A tryptophan on a helix of the S23 ribosomal protein from the Parcubacteria group is the most distinctive residue of this site. It shares a mostly helical surface with tyrosines, leucines and alanines, bordered by charged side chains.

Target sequence: MAQSFRDLRIWQDAYSLLLKVYSLSKDFPRHESYILESQLKKAALSIVANIAESQGRYGYQDKIQFLIVARGSVEETRSHLSVALGLGYIEKKPFQLLDDSYQNVAKGINSLVSYIRRQKNQQ

The starting design is a 69-residue minibinder: DEDLEQVFRRFLAFARALSEGNRSRDEIRRLADRYIDSMKRSLPGDEQELEVFVDLVQHIEDRVLARLD

The two are predicted to dock like this:
């Protein structure tokens, strides 16, 4: 559907980044499996899940609420990646690529929220 | 690209099915299990992507079950 194209691209970007997070986290020290690795994965999963749930809602306010949660999860993911960088678990170049890409996802979510708010106000 | 779009559409359909029905806890669990089994058949040999899908399905399942409380 035409109105879901923007949601599809944001979702695809978030999903592709999630795969990269899983791949990168395999190199974390084993003692982080239940701490930083788990927290990073959970935050990154939340982005993908909330974008999809927003798409499944019909009301404008419901859609916006799920997208706001997804945006918060992007910032949480970026925070965990920063911690991983500071602890030396990931290198600066992979970190910067992921962080820039997550910033773009956040911008895409913001644009979608603005679009939905405009649709709501035109009624 | 095409495969990723199909993954999104299937995942979206799953999220909608869990969210739009008046479903019991058992029905939610069975639907999640069926989706996981379907994805296992669709993604043989890609252990990481299957792990991600299982975790995504479980993440949504947990959120939906929590809303029933």
């Amino acid at each position: 559907m035409a109105q879901s194209f923007r949601d599809l691209r944001i979702w695809q970007d978030a999903y592709s980044l999630l795969l990269k997070v899983y791949s990168l986290s395999k190199d974390f020290p084993r003692h982080e499996s239940y701490i930083l690795e788990s927290q990073l994965k959970k935050a990154a999963l939340s982005i993908v899940a909330n974008i999809a749930e927003s798409q499944g809602r019909y009301g404008y306010q419901d859609k916006i609420q799920f997208l706001i949660v997804a945006r918060g999860s992007v910032e949480e993911t970026r925070s965990h990646l920063s911690v991983a960088l500071g602890l030396g678990y990931i290198e600066k170049k992979p970190f910067q690529l992921l962080d820039d890409s997550y910033q773009n996802v956040a911008k895409g979510i913001n644009s979608l929220v603005s679009y939905i708010r405009r649709q709501k106000n035109q009624q | 690209d095409e495969d990723l779009e199909q993954v999104f559409r299937r995942f979206l359909a799953f999220a909608r099915a869990l969210s739009e029905g008046n479903r019991s806890r058992d029905e939610i669990r069975r639907l999640a299990d069926r989706y996981i089994d379907s994805m296992k058949r669709s993604l043989p040999g890609d252990e990481q992507e299957l792990e991600v899908f299982v975790d995504l399905v479980q993440h949504i399942e947990d959120r939906v079950l929590a809303r029933l409380d």

All structures here are models, and each effect on binding is computed from the modelled interface, with nothing measured.

At the start, the binder's first helix lays V7, F8 and F11 against that tryptophan, the target's W11. Its third helix sets V52 and L56 among the target's L18, L19, Y22, L45 and V48, and continues past the target's A49 to E53. Every mutation is in the binder, and each mutant is made from the running best and compared with it.

The first mutant changes L to P at position 4, and predicted binding is unchanged. The leucine, near the start of the first helix, touches the target's Q12 and Y15, while proline keeps only Q12. A helix often tolerates proline in its first turn, and the lost contact seems to matter little. The starting design stays the running best.

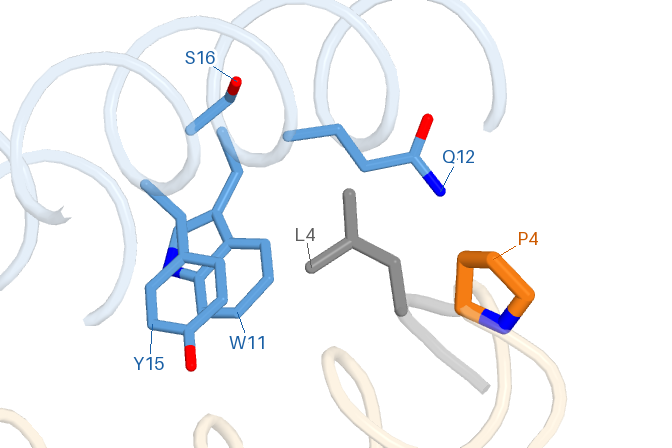
L to P at position 4 beside the target's W11, Q12, Y15 and S16, with the old side chain gray, the new one orange and target residues blue. Dashes in these pictures mark polar contacts in a single prediction; some don't hold up in repeat predictions, and the text doesn't count them.

Changing F to L at position 11 improves predicted binding. Both side chains rest against the target's W11 and A52, but the smaller leucine may let the helices settle closer. In keeping with that, the binder's A15, S19 and L56 now reach the target's E53, R57 and A49 respectively, although its Q48 and D55 lose some packing on the target's S23 and Y22. This mutant becomes the running best.

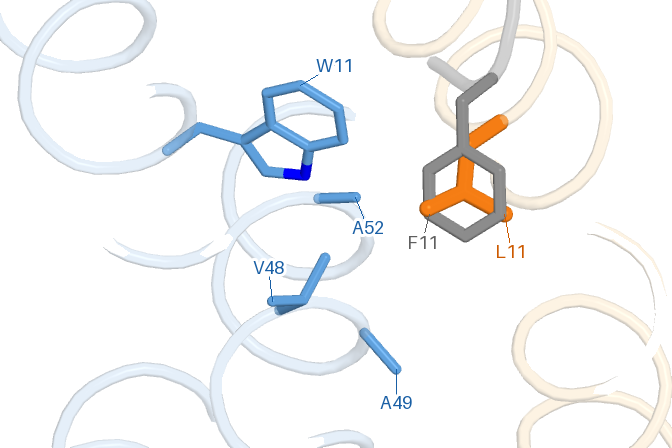
F to L at position 11, with the target's W11, V48, A49 and A52.

With S to A at position 19 and E to K at position 49, predicted binding is improved. Position 19, in the first helix, touches the target's R57 both before and after, and position 49, in the third, likewise stays on the target's L19. The contacts therefore do not explain the gain. Alanine's preference for helices or the charge reversal could contribute, but neither is isolated. Both mutations are carried forward.

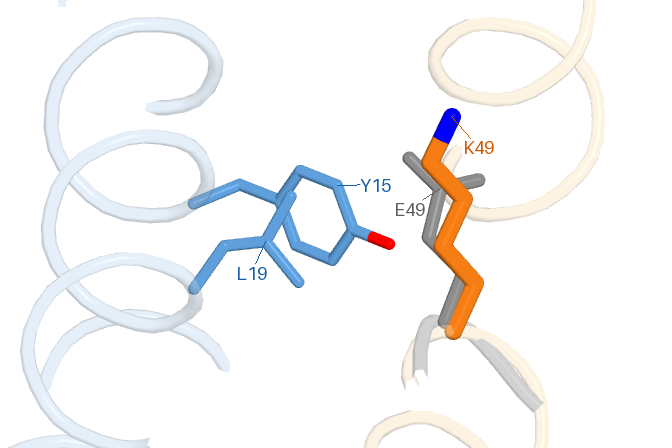
E to K at position 49, with the target's Y15 and L19.

The next mutant combines L to A at position 4, A to S at position 15 and Q to L at position 48, and it improves predicted binding. Alanine at 4 gives up the target's W11 and Q12 but keeps Y15. Serine at 15 still lies against the target's E53 and adds hydrogen bonds to E53 and R57. Leucine at 48 trades a hydrogen bond to the target's S23 for packing on L19 and Y22.

Nearby, the binder's F8 takes over the target's A52 from the binder's L11, and the binder's A19 slips off the target's R57. A small hydroxyl suits the charged pair and a leucine suits the nonpolar patch, though the credit cannot be divided. All three mutations join the running best.

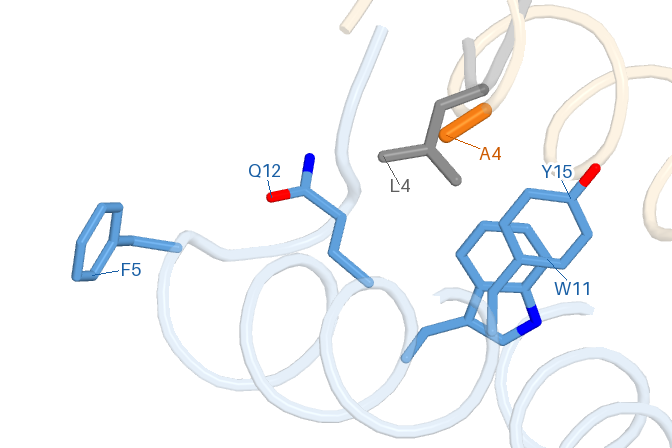
L to A at position 4, with the target's F5, W11, Q12 and Y15.

Predicted binding is greatly reduced by L to Y at position 11. The leucine only grazes the target's W11, V48 and A52, whereas tyrosine presses on A49 and A52. The binder's F8, S15 and L56 then lose their contacts with the target's Q55, R57 and A49 respectively. Since leucine also outperforms phenylalanine here, the likely explanation is that an aromatic ring crowds this space and displaces its neighbours. Leucine stays.

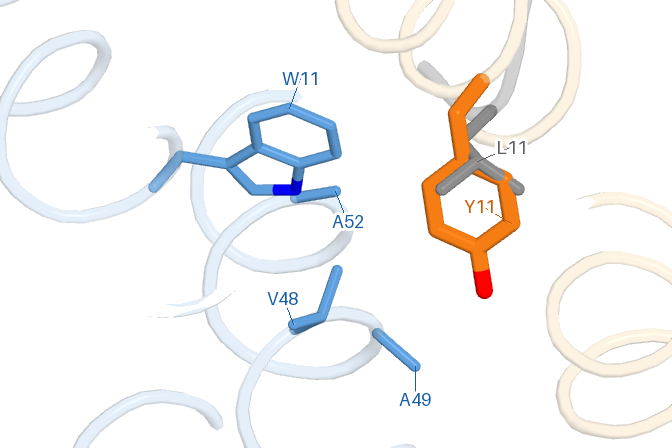
L to Y at position 11, with the target's W11, V48, A49 and A52.

A mutant with E to G at position 51 and D to L at position 55 shows reduced predicted binding. Both positions face the target's Y22 from the third helix. Glycine loses the glutamate's packing on that ring, and leucine touches the target's Y22 and L45 but cannot make the aspartate's hydrogen bond to Y22. The binder's F8 and I60 also leave the target's A52 and A49. The missing hydrogen bond or glycine's weak helix propensity could be responsible, and neither mutation is kept.

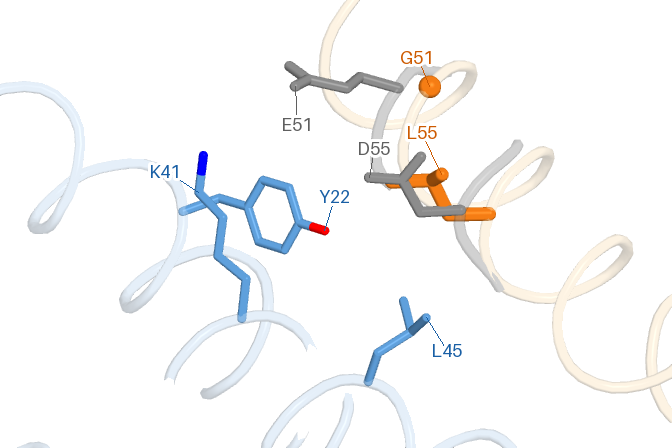
D to L at position 55 and E to G at position 51, with the target's Y22, K41 and L45.

Together, V to L at position 7, L to A at position 12 and V to A at position 57 reduce predicted binding. Position 7 stays on the target's W11 and Y15, position 12 stays on Q55, and position 57 has no lasting contact in either form. The binder's N-terminal stretch gains contacts with the target's D7, L8 and Q12, while its A4 leaves the target's Y15 and its R63 leaves F66. This suggests a small shift in seating, with no single clear cause. The running best stands.

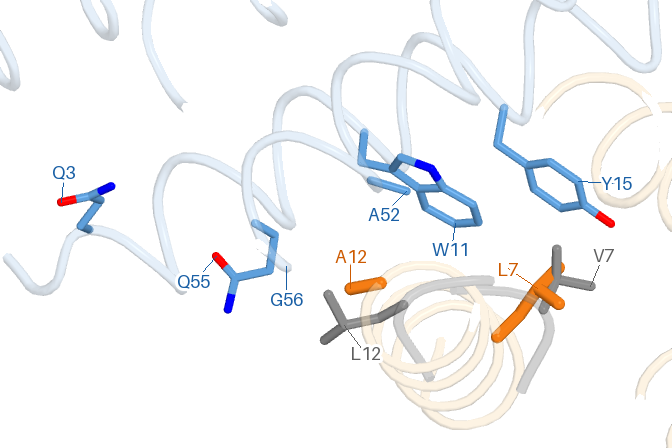
L to A at position 12 and V to L at position 7, with the target's Q3, W11, Y15, A52, Q55 and G56.

Replacing R with Q at position 30 leaves predicted binding unchanged. This position is in the second helix, and neither side chain holds a contact with the target, so its charge appears unimportant to the interface. The mutation is not adopted.

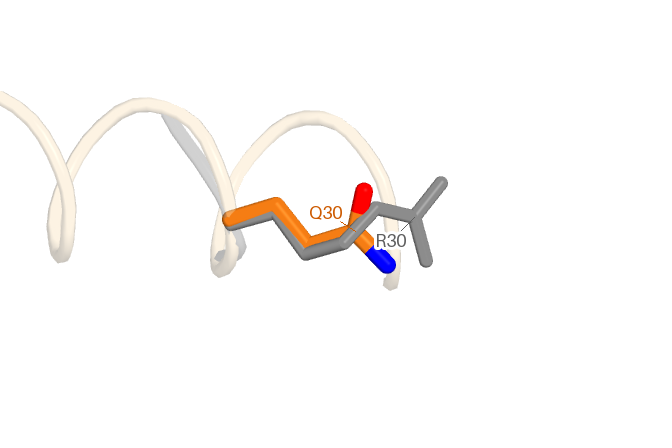
R to Q at position 30, with no target residue near enough to be drawn.

Predicted binding is also unchanged after Q to R at position 58 and R to Q at position 63. Position 58 stays clear of the target. Arginine at 63 forms a salt bridge with the target's E53 and touches F66, but sits near the like charge of R57; glutamine only brushes N50 and E53. The binder's S15 loses its hydrogen bond to E53, and its R67 now approaches R57. Lost attraction and relieved repulsion may roughly cancel, and the running best is retained.

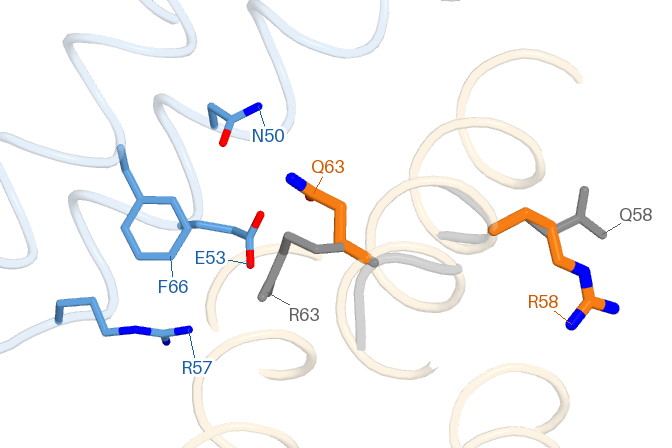
R to Q at position 63 and Q to R at position 58, with the target's N50, E53, R57 and F66.

The mutant with R to M at position 9 and R to S at position 16 has essentially unchanged predicted binding. Position 9 has no regular partner on the target, and at 16 the arginine's packing on the target's G56 dwindles to a light touch on G56 and R57. Minor contacts come and go elsewhere. Neither first-helix arginine seems essential, but the pair of mutations is not taken up.

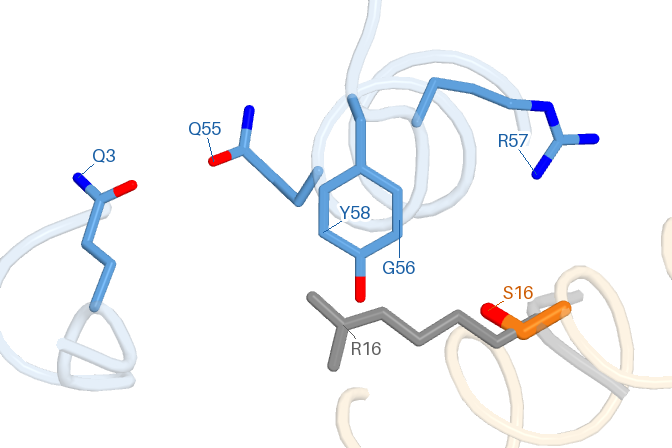
R to S at position 16, with the target's Q3, Q55, G56, R57 and Y58.

V to A at position 7, paired with R to I at position 9, again leaves predicted binding unchanged. Alanine keeps the target's Y15 but no longer reaches W11, and position 9 remains out of contact. The binder's F8 still covers the tryptophan, which may be why the loss is tolerated. The running best stays as it is.

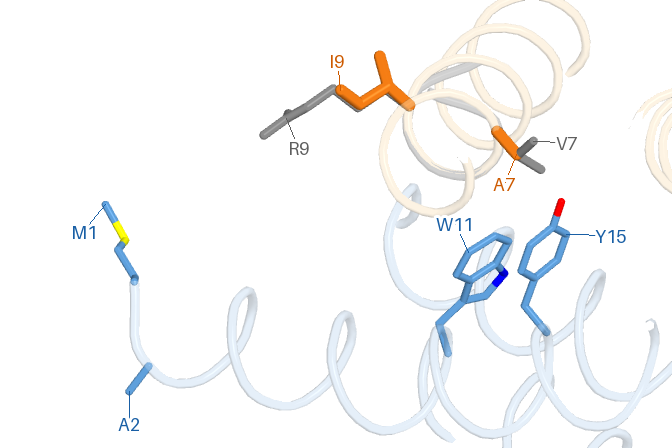
V to A at position 7 and R to I at position 9, with the target's M1, A2, W11 and Y15.

Changing I to K at position 60 sharply reduces predicted binding. The isoleucine, on the third helix, packs on the target's A49 and E53. Lysine holds no contact at all, despite the nearby acid, and the whole binder shifts: its L12 leaves the target's Q55, and its S15 loses packing on E53 and the hydrogen bond to R57. The position probably needs nonpolar bulk to seat both helices. Isoleucine is retained.

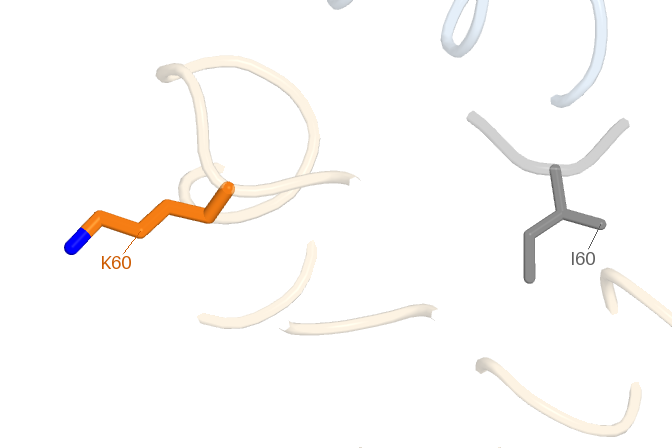
I to K at position 60, with the old binder laid onto the new pose and no target residue close enough to be drawn.

For H to S at position 59, predicted binding is unchanged. Histidine rests on the target's S46 and A49, while serine only skims L45, S46 and A49. Although it is next to position 60 in sequence, this side chain seems to contribute little. The running best keeps its histidine.

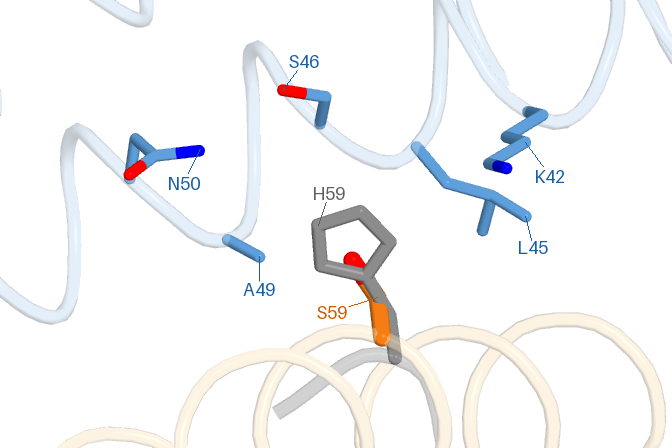
H to S at position 59, with the target's K42, L45, S46, A49 and N50.

K to M at position 49 likewise leaves predicted binding unchanged. The lysine's packing on the target's L19 gives way to a faint contact with Y15, and the binder's L11 regains the target's A52. A positive charge is thus apparently not required here. Methionine is not carried forward.

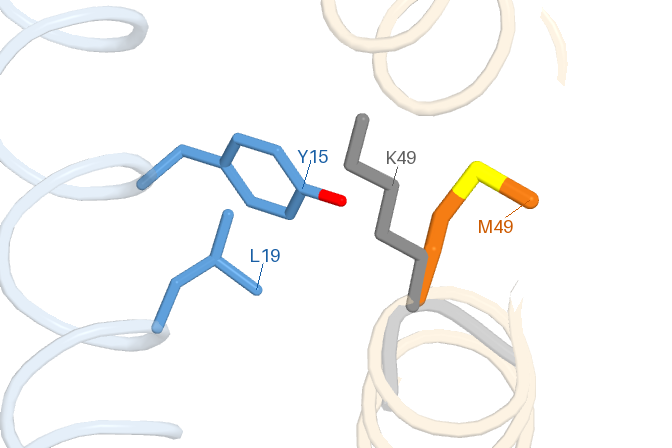
K to M at position 49, with the target's Y15 and L19.

Combining A to I at position 19 with I to A at position 60 reduces predicted binding. Isoleucine at 19 makes firmer contact with the target's R57, but alanine at 60 loses the target's A49 and hardly reaches E53. The binder's S15 again loses its packing on E53 and its hydrogen bond to R57. The resemblance to the lysine mutant points to position 60, though the added bulk at 19 may share the blame. Both mutations are dropped.

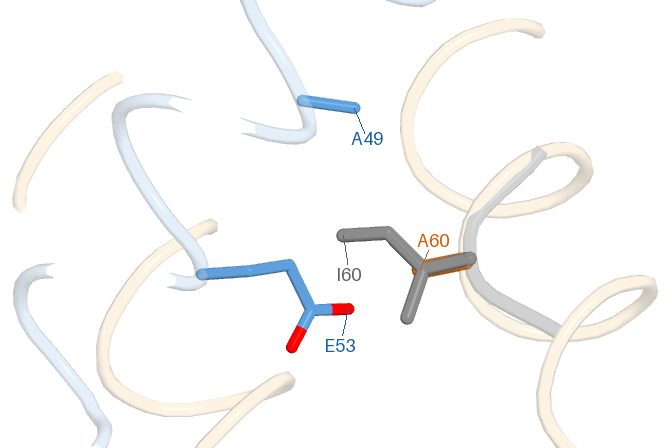
I to A at position 60, with the target's A49 and E53.

With S to K at position 15, predicted binding is reduced. Lysine forms a salt bridge with the target's E53 in place of the serine's hydrogen bonds to E53 and R57. The binder's L56 and I60 both come off the target's A49, and its R16 leaves G56; new contacts from its D55 and R63 do not compensate. A long, positive side chain probably fits poorly beside the target's R57, where alanine and serine are both accommodated. Serine stays.

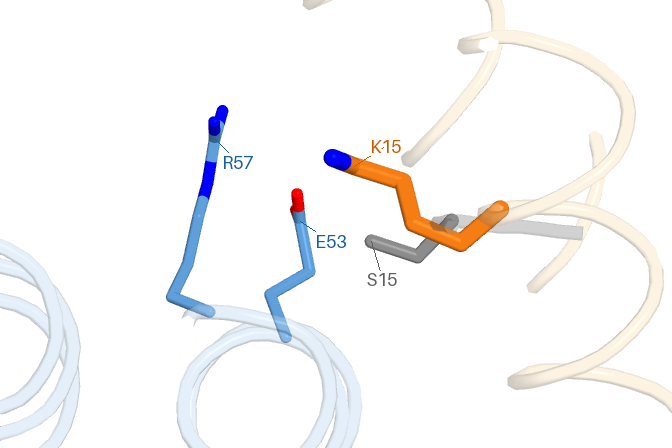
S to K at position 15, with the target's E53 and R57.

A mutant carrying R to Y at position 16, L to Q at position 48 and E to I at position 51 has reduced predicted binding. Tyrosine keeps the target's G56 and adds a hydrogen bond to the backbone of Q55. Glutamine makes hydrogen bonds to the target's S23 and the backbone of L19, but gives up the leucine's packing on L19 and Y22, and isoleucine at 51 scarcely meets Y22. The binder's S15 also loses its hydrogen bond to the target's E53. Thinner cover on Y22 plausibly outweighs the new polar contacts, and none of the three is kept.

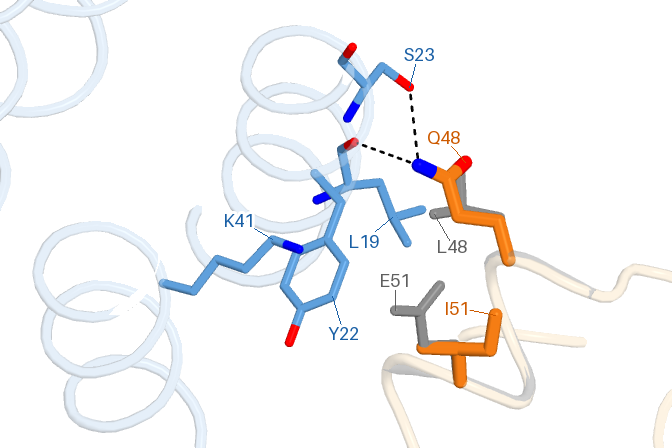
L to Q at position 48 and E to I at position 51, with the target's L19, Y22, S23 and K41.

The best design overall is the fourth mutant, whose modelled interface is confident and whose predicted binding is greatly improved over the start. It carries A4, L11, S15, A19, L48 and K49: DEDAEQVFRRLLAFSRALAEGNRSRDEIRRLADRYIDSMKRSLPGDELKLEVFVDLVQHIEDRVLARLD

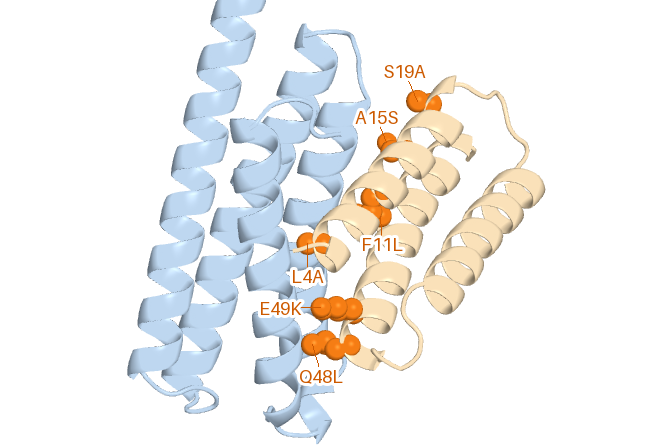
The final complex, with the target pale blue, the binder pale orange and the side chains that differ from the start shown as orange spheres.

The predictions favor a binder whose third helix covers the target's nonpolar stripe. L48, V52 and L56 of the binder lie over the target's L18, L19, Y22, L45 and V48, and the binder's I60 rests on the target's A49 and E53. Around the target's Y22, they favor keeping the binder's E51 and hydrogen-bonding D55, although these are only changed in combinations. On the first helix, they favor leucine at 11 and a small residue such as serine at 15, facing the target's E53 and R57. The binder's F8 covers the target's W11, but like V52 and L56 it is never mutated, so its importance is inferred from contacts alone.

The changes to avoid, as modelled, are an aromatic ring at binder position 11, lysine at 15 or 60, and probably a smaller side chain at 60 or less cover on the target's Y22. Binder positions 4, 9, 30, 49, 58, 59 and 63 tolerate the substitutions tried. An added salt bridge or hydrogen bond does not improve predicted binding in the mutants where it comes at the cost of the surrounding packing.